# Mutants of a minibinder against Pseudomonas ferredoxin

Target, ferredoxin from Pseudomonas: MTATTPKRRRGRVAEDEIQSKPEWSQIPEHTRHVMLCTGPRCVQRGALPLWKVLRRELLVANRIETTDGVLLTRSHCQFPCNLGPVLTVYPDRCWYRVANAEDAQRLVREHLIEGQPVPDLLLNGQVS

Starting minibinder: NNTILVEFEDLNGNDDNFLLMYEDGTAKLMLDYHTYDATYILIKDGSVVKVEADGKKLYIELEQ

All structures and binding outcomes described here were computed, and none was measured.

## 1. Positions 11 and 58

Mutating binder leucine 11 to phenylalanine and leucine 58 to phenylalanine made predicted affinity far lower. Both leucines had rested against target Val13, with Leu58 also touching target Asp16 and Ile18. The mutant could not be placed reliably, perhaps because the rings crowded this shared patch. The starting design remained the running best.

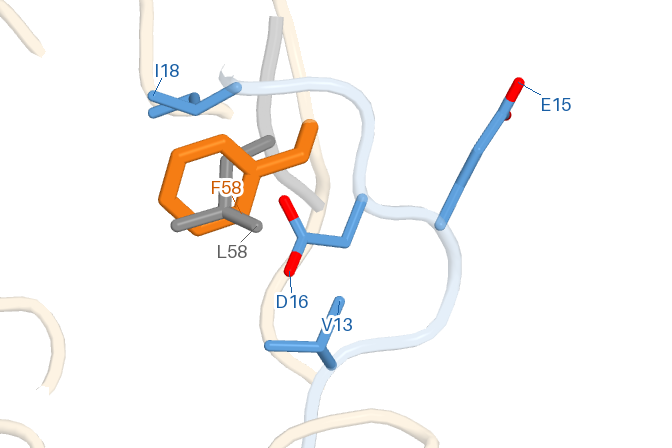
Binder leucine 58 (gray) to phenylalanine (orange), with target Val13, Glu15, Asp16 and Ile18 (blue). Here and below, any dashes link polar atoms that lie close in one sampled model; the text counts only contacts that most of the models share.

## 2. Positions 16, 33 and 59

A mutant combining aspartate 16 to tyrosine, tyrosine 33 to aspartate and tyrosine 59 to lysine was predicted to bind better. Binder position 16 exchanged hydrogen bonds to target Trp51 and Arg55 for packing against the helical Leu48, Trp51 and Lys52. Binder position 33 left target Trp51 and formed a salt bridge with Arg74. Binder Lys59 kept its backbone pairing and added a salt bridge to target Glu15. Aromatic packing and matched charges may both have helped, and all three mutations were carried forward.

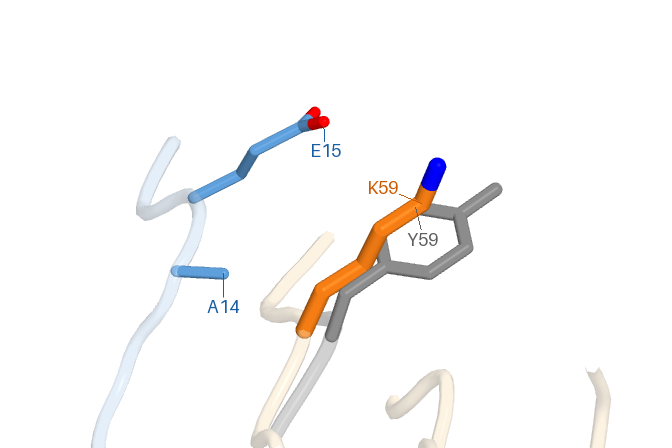
Binder tyrosine 59 to lysine, beside target Ala14 and Glu15.

## 3. Positions 18 and 32

With phenylalanine 18 to leucine and aspartate 32 to asparagine, the design was predicted to bind far worse. Binder Phe18 had covered target Lys52, Arg56 and Leu59, while binder Asp32 had paired with target Arg74. Losing the ring and the charge together left no dependable bound model, and neither mutation was kept.

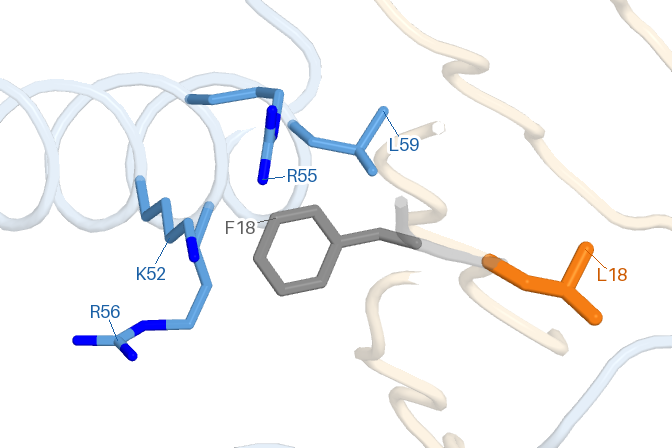
Binder phenylalanine 18 to leucine, with target Lys52, Arg55, Arg56 and Leu59.

## 4. Positions 8 and 62

Phenylalanine 8 to valine and leucine 62 to alanine gave much lower predicted affinity and were discarded. Binder Phe8 had lain over target Gly11 and Val13, and binder Leu62 against target Arg9. The mutant's placement was uncertain. Smaller side chains probably covered the target strand poorly, especially where glycine offered no side chain of its own.

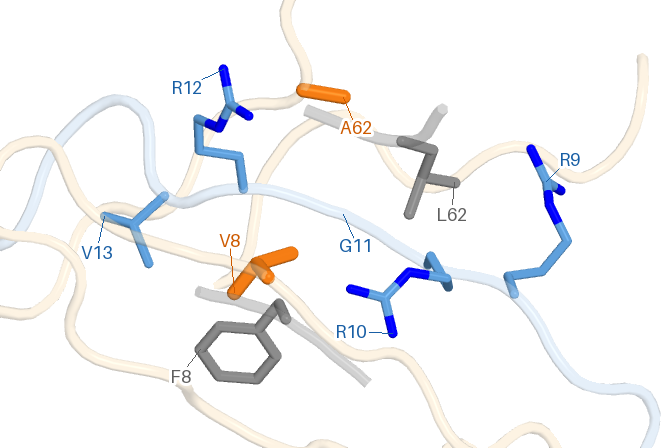
Binder phenylalanine 8 to valine and leucine 62 to alanine, overlaid on the earlier pose beside target Arg9 through Val13.

## 5. Positions 4 and 34

The mutant carrying isoleucine 4 to valine and histidine 34 to valine was predicted to bind worse and was set aside. Binder Val4 still touched target Arg9 and also reached Lys7, and binder Val34 stayed against target Trp24. Elsewhere, binder Glu7 and Tyr16 lost contact with target Arg8 and Leu48, respectively. The local contacts offered no clear explanation.

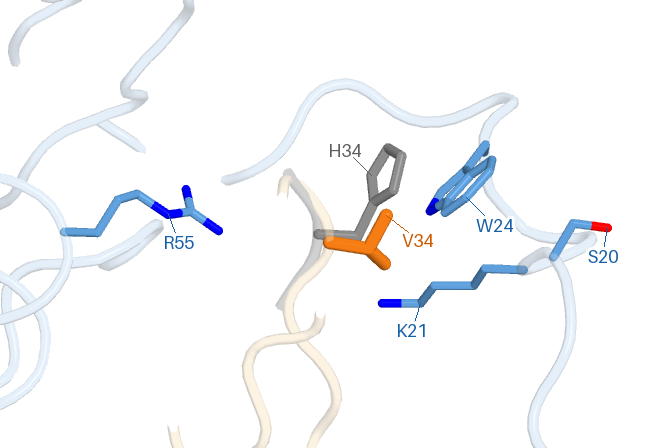
Binder histidine 34 to valine, with target Ser20, Lys21, Trp24 and Arg55.

## 6. Positions 31 and 61

Leucine 31 to isoleucine with glutamate 61 to glutamine left predicted affinity about the same. Binder Ile31 only grazed target Ile18, where leucine had packed. Binder Gln61 lost target Ala14 but retained backbone pairing with Arg12, which needs no particular side chain. The running best was unchanged.

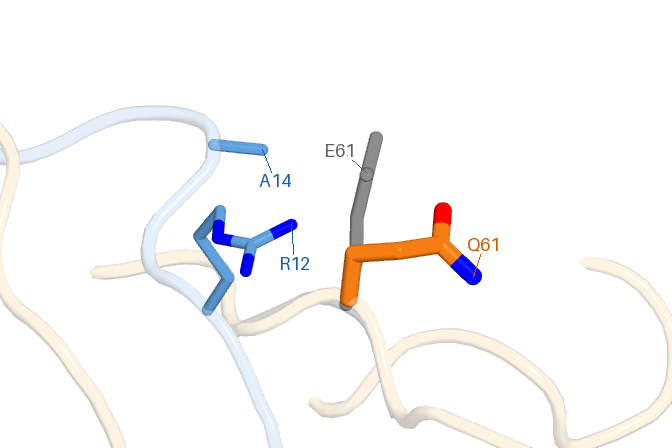
Binder glutamate 61 to glutamine, near target Arg12 and Ala14.

## 7. Position 57

After the single mutation of lysine 57 to arginine, predicted affinity was higher. Both residues made the same hydrogen bonds with target Glu17, so direct contacts did not explain the gain. Farther away, binder Tyr16 left target Leu48 and gained hydrogen bonds to Arg55 and Arg74, while binder Phe18 reached target Arg55. This mutant became the running best.

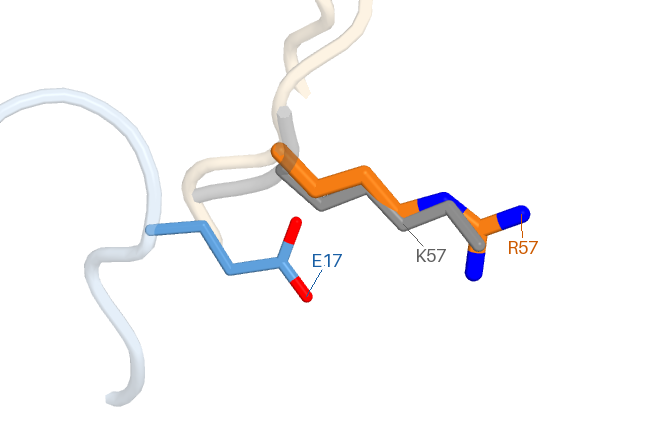
Binder lysine 57 to arginine, beside target Glu17.

## 8. Positions 7 and 62

Changing glutamate 7 to aspartate and leucine 62 to valine produced a mutant predicted to bind far worse. Binder Glu7 had formed salt bridges with target Arg8 and Lys52, and binder Leu62 had leaned on target Arg9. No reliable complex emerged, and the pair was dropped. As in mutant 4, shortening Leu62 was a possible but unisolated cause.

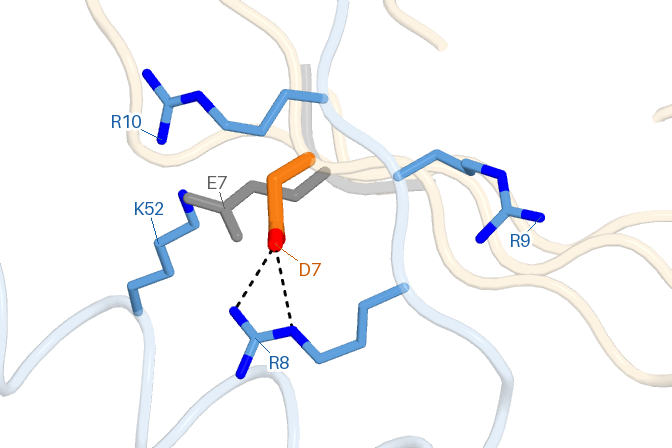
Binder glutamate 7 to aspartate, with target Arg8, Arg9, Arg10 and Lys52.

## 9. Positions 7 and 18

For glutamate 7 to asparagine with phenylalanine 18 to valine, predicted affinity was far lower. The mutations removed a charge and a ring that had both met target Lys52, the ring also spanning Arg55, Arg56 and Leu59. The binding arrangement became uncertain, plausibly because valine could not cover that helix face. The running best stood.

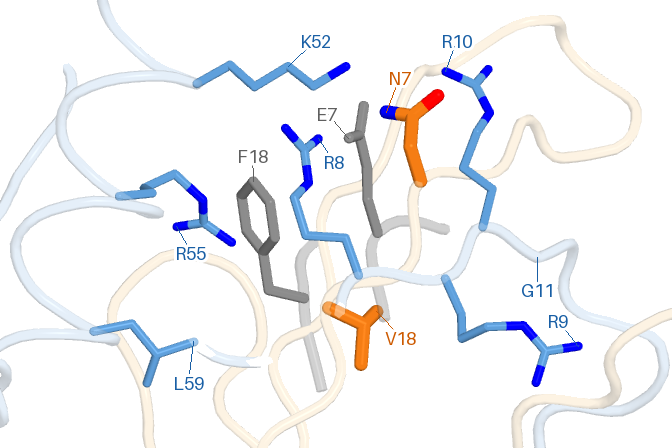
Binder glutamate 7 to asparagine and phenylalanine 18 to valine, overlaid on the earlier pose with target Arg8 through Gly11, Lys52, Arg55 and Leu59.

## 10. Positions 28, 31 and 57

Lysine 28 to threonine, leucine 31 to asparagine and arginine 57 to lysine together lowered predicted affinity and were not retained. Binder Thr28 still met target Leu59, but binder Asn31 lost leucine's packing against target Ile18 and Gln19. Binder Lys57 kept its bonds to target Glu17, yet it undid the favorable mutation of mutant 7 and so probably contributed.

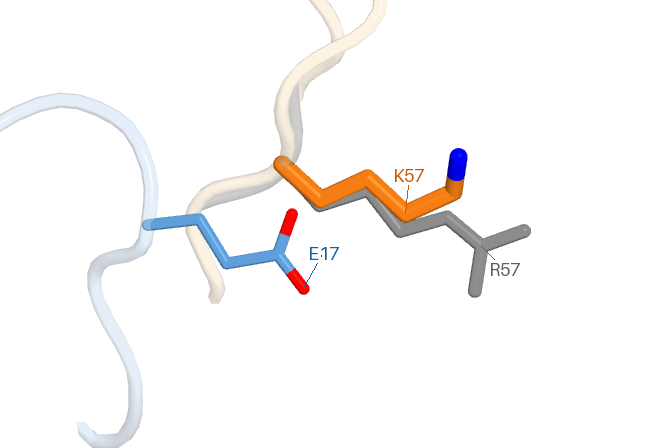
Binder arginine 57 to lysine, beside target Glu17.

## 11. Position 18

With phenylalanine 18 to leucine alone, the design was predicted to bind far worse. The ring had spanned target Lys52, Arg55, Arg56 and Leu59, and without it no convincing complex was modelled. Hydrophobicity alone appeared insufficient, suggesting that a broad, flat ring better suited these long side chains. This mutation could also have accounted for mutant 3. Binder Phe18 was retained.

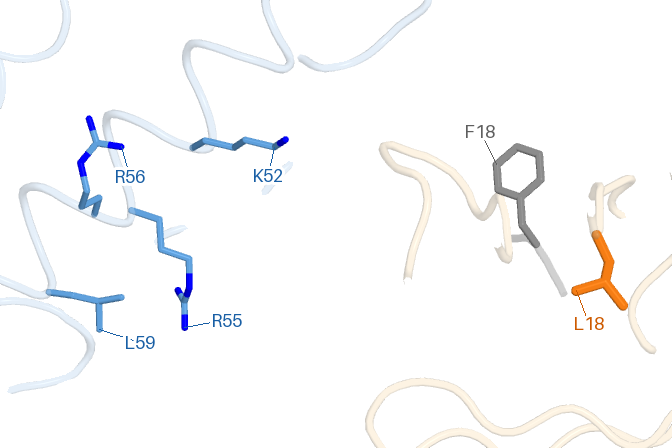
Binder phenylalanine 18 to leucine, facing target Lys52, Arg55, Arg56 and Leu59.

## 12. Positions 7 and 61

The combination of glutamate 7 to serine and glutamate 61 to aspartate was predicted to bind about as well as the running best, which stayed in place. Binder Ser7 lost the salt bridges to target Arg8 and Lys52, and binder Asp61 lost target Ala14. Both kept their backbone hydrogen bonds, suggesting that strand pairing mattered more here than those side-chain contacts.

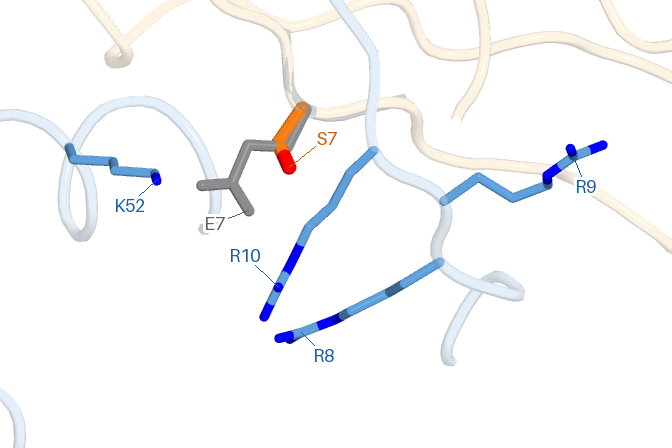
Binder glutamate 7 to serine, with target Arg8, Arg9, Arg10 and Lys52.

## 13. Positions 1 and 56

Asparagine 1 to serine and lysine 56 to arginine gave higher predicted affinity, and both were adopted. Binder Ser1 loosened a contact with target Thr4. Binder Arg56 stayed against target Ile18 and traded packing with Glu17 and Lys21 for a salt bridge to target Asp16. Neighboring binder Gly55 gained backbone hydrogen bonds to target Gln19 and Ser20. The charge pair and extended backbone pairing were plausible sources of the gain, although the mutations were not separated.

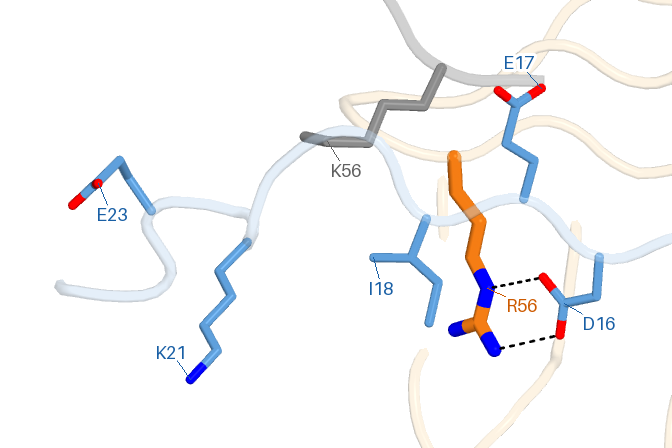
Binder lysine 56 to arginine, with target Asp16, Glu17, Ile18, Lys21 and Glu23.

## 14. Positions 16 and 56

A mutant with tyrosine 16 to glutamate and arginine 56 to lysine was predicted to bind much worse and was rejected. Binder Glu16 formed a salt bridge with target Arg74 but lost Trp51 and Arg55. Binder Lys56 lost the bridge to target Asp16, and binder Gly55 no longer paired with target Gln19. The new charge pair apparently could not offset these losses.

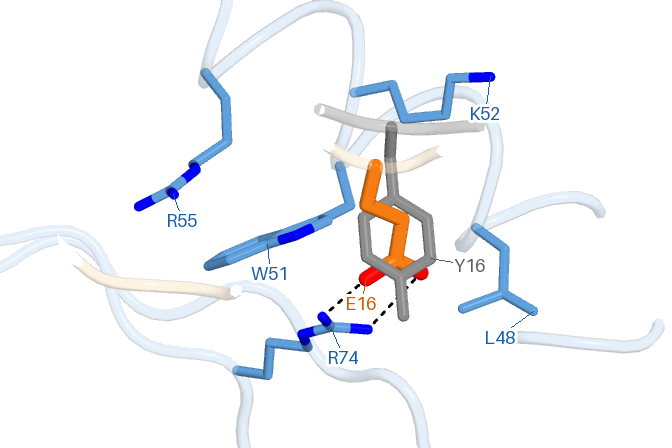
Binder tyrosine 16 to glutamate, with target Leu48, Trp51, Lys52, Arg55 and Arg74.

## 15. Positions 11 and 28

Following leucine 11 to phenylalanine and lysine 28 to leucine, predicted affinity was far lower. Binder Leu11 had touched target Val13 and Asp16, and binder Lys28 had touched target Leu59. Like mutant 1, which shared Phe11, this one could not be positioned with confidence, hinting that the ring fitted poorly. Neither mutation was kept.

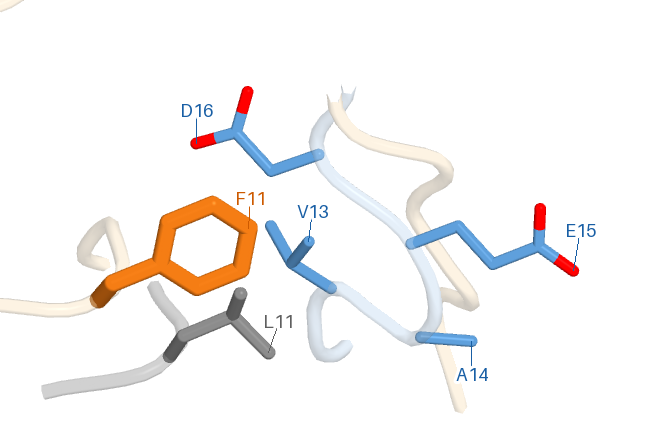
Binder leucine 11 to phenylalanine, overlaid on the earlier pose beside target Val13 through Asp16.

## 16. Positions 7, 52 and 60

Glutamate 7 to aspartate, glutamate 52 to aspartate and isoleucine 60 to valine yielded a design predicted to bind far worse. Binder Asp7 kept its contacts and added a bridge to target Arg8, while binder position 52 lost only a marginal contact. Binder Val60 no longer reached target Arg12, and binder Asp15 lost its bridge to target Lys52. These modest shifts did not readily explain so large a drop. The running best was retained.

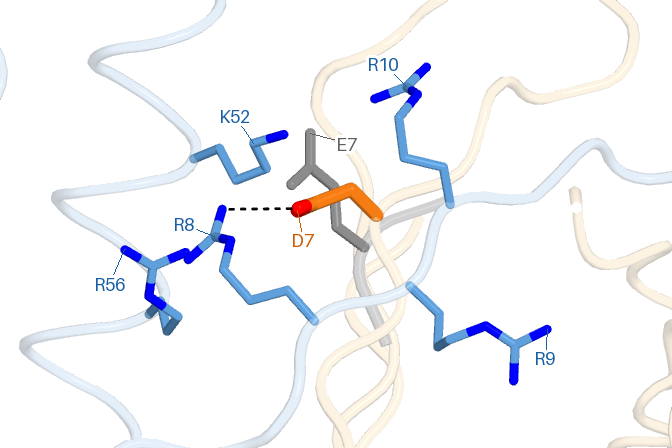
Binder glutamate 7 to aspartate, with target Arg8 through Arg10, Lys52 and Arg56.

## 17. Positions 4 and 28

With isoleucine 4 to threonine and lysine 28 to arginine, the mutant was predicted to bind better and became the running best. Binder Thr4 preserved packing against target Arg9. Binder Arg28 stayed on target Leu59 and added a hydrogen bond to the backbone of Ile64. Arginine's longer reach may have helped, though it was not tested alone.

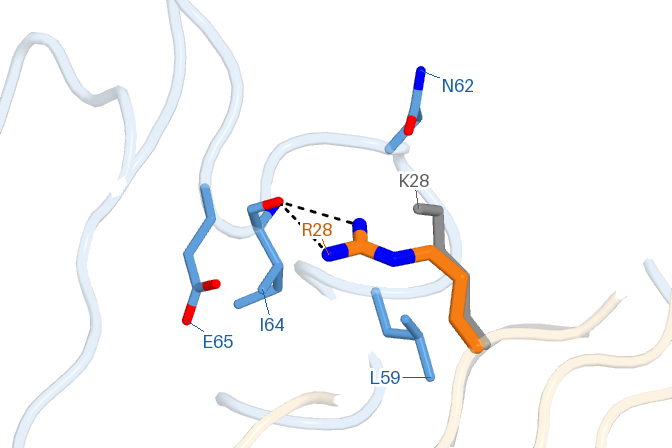
Binder lysine 28 to arginine, with target Leu59, Asn62, Ile64 and Glu65.

## 18. Position 18

Mutating phenylalanine 18 to aspartate made predicted affinity far lower. Binder Asp18 formed a salt bridge with target Arg56 but gave up packing against Lys52 and Arg55, and binder Glu7 also left target Lys52. Despite its positive charge, this helix face seemed to favor aromatic cover over an acid. The mutation was discarded.

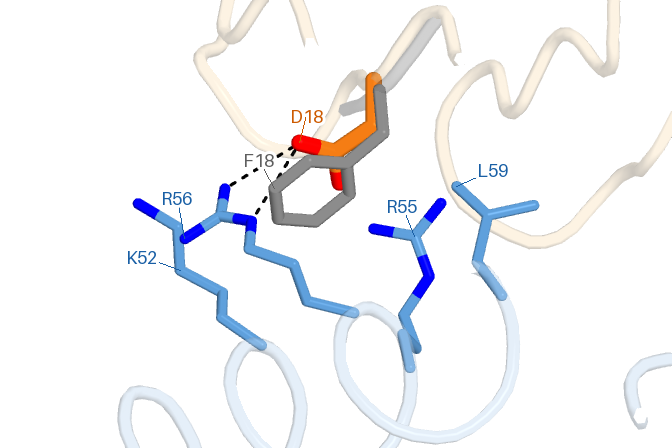
Binder phenylalanine 18 to aspartate, with target Lys52, Arg55, Arg56 and Leu59.

## 19. Positions 16 and 20

The mutant bearing tyrosine 16 to histidine and leucine 20 to asparagine was predicted to bind worse and was not adopted. Binder His16 still lay against target Trp51 and Lys52 but lacked tyrosine's hydrogen bond to Arg74. Binder Asn20 kept target Leu59 and lost Pro6. Either the shorter aromatic residue or the reduced nonpolar contact could have been responsible.

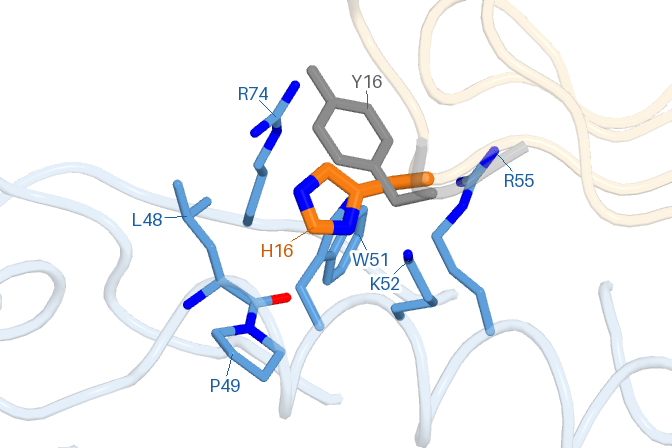
Binder tyrosine 16 to histidine, with target Leu48, Pro49, Trp51, Lys52, Arg55 and Arg74.

## Overall design and target preferences

The best design was mutant 17, which had a confidently modelled interface and was predicted to bind far better than the start.

Final sequence: SNTTLVEFEDLNGNDYNFLLMYEDGTARLMLDDHTYDATYILIKDGSVVKVEADGRRLKIELEQ

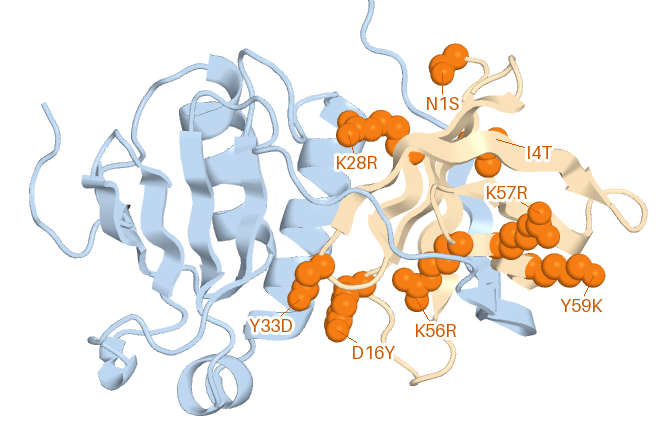
The final complex, with the target pale blue, the binder pale orange and side chains differing from the start as orange spheres.

The predictions favored backbone pairing along target Lys7 to Ser20, supplied by binder positions 3 to 9 and 55 to 63. Binder Phe8, Leu11, Leu58, Ile60 and Leu62 gave this segment nonpolar cover. Shrinking positions 8, 60 or 62, or enlarging 11 or 58, accompanied large predicted losses, though always alongside other mutations.

On the target helix, the clearest preference was for binder Phe18, where both leucine and aspartate were strongly disfavored. Combined mutants also favored binder Tyr16, which met target Trp51 and Arg74, over aspartate, glutamate or histidine.

Around this core, the favored designs paired binder Asp33, Arg56 and Lys59 with target Arg74, Asp16 and Glu15, respectively, and carried arginine at binder positions 28 and 57. Of these, only Arg57 was isolated as beneficial. Binder position 7 tolerated serine, whereas mutants containing aspartate or asparagine there fared poorly. Overall, the predictions favored complementary charges added around intact strand pairing and aromatic packing, and disfavored trading the rings at binder positions 16 and 18 for salt bridges.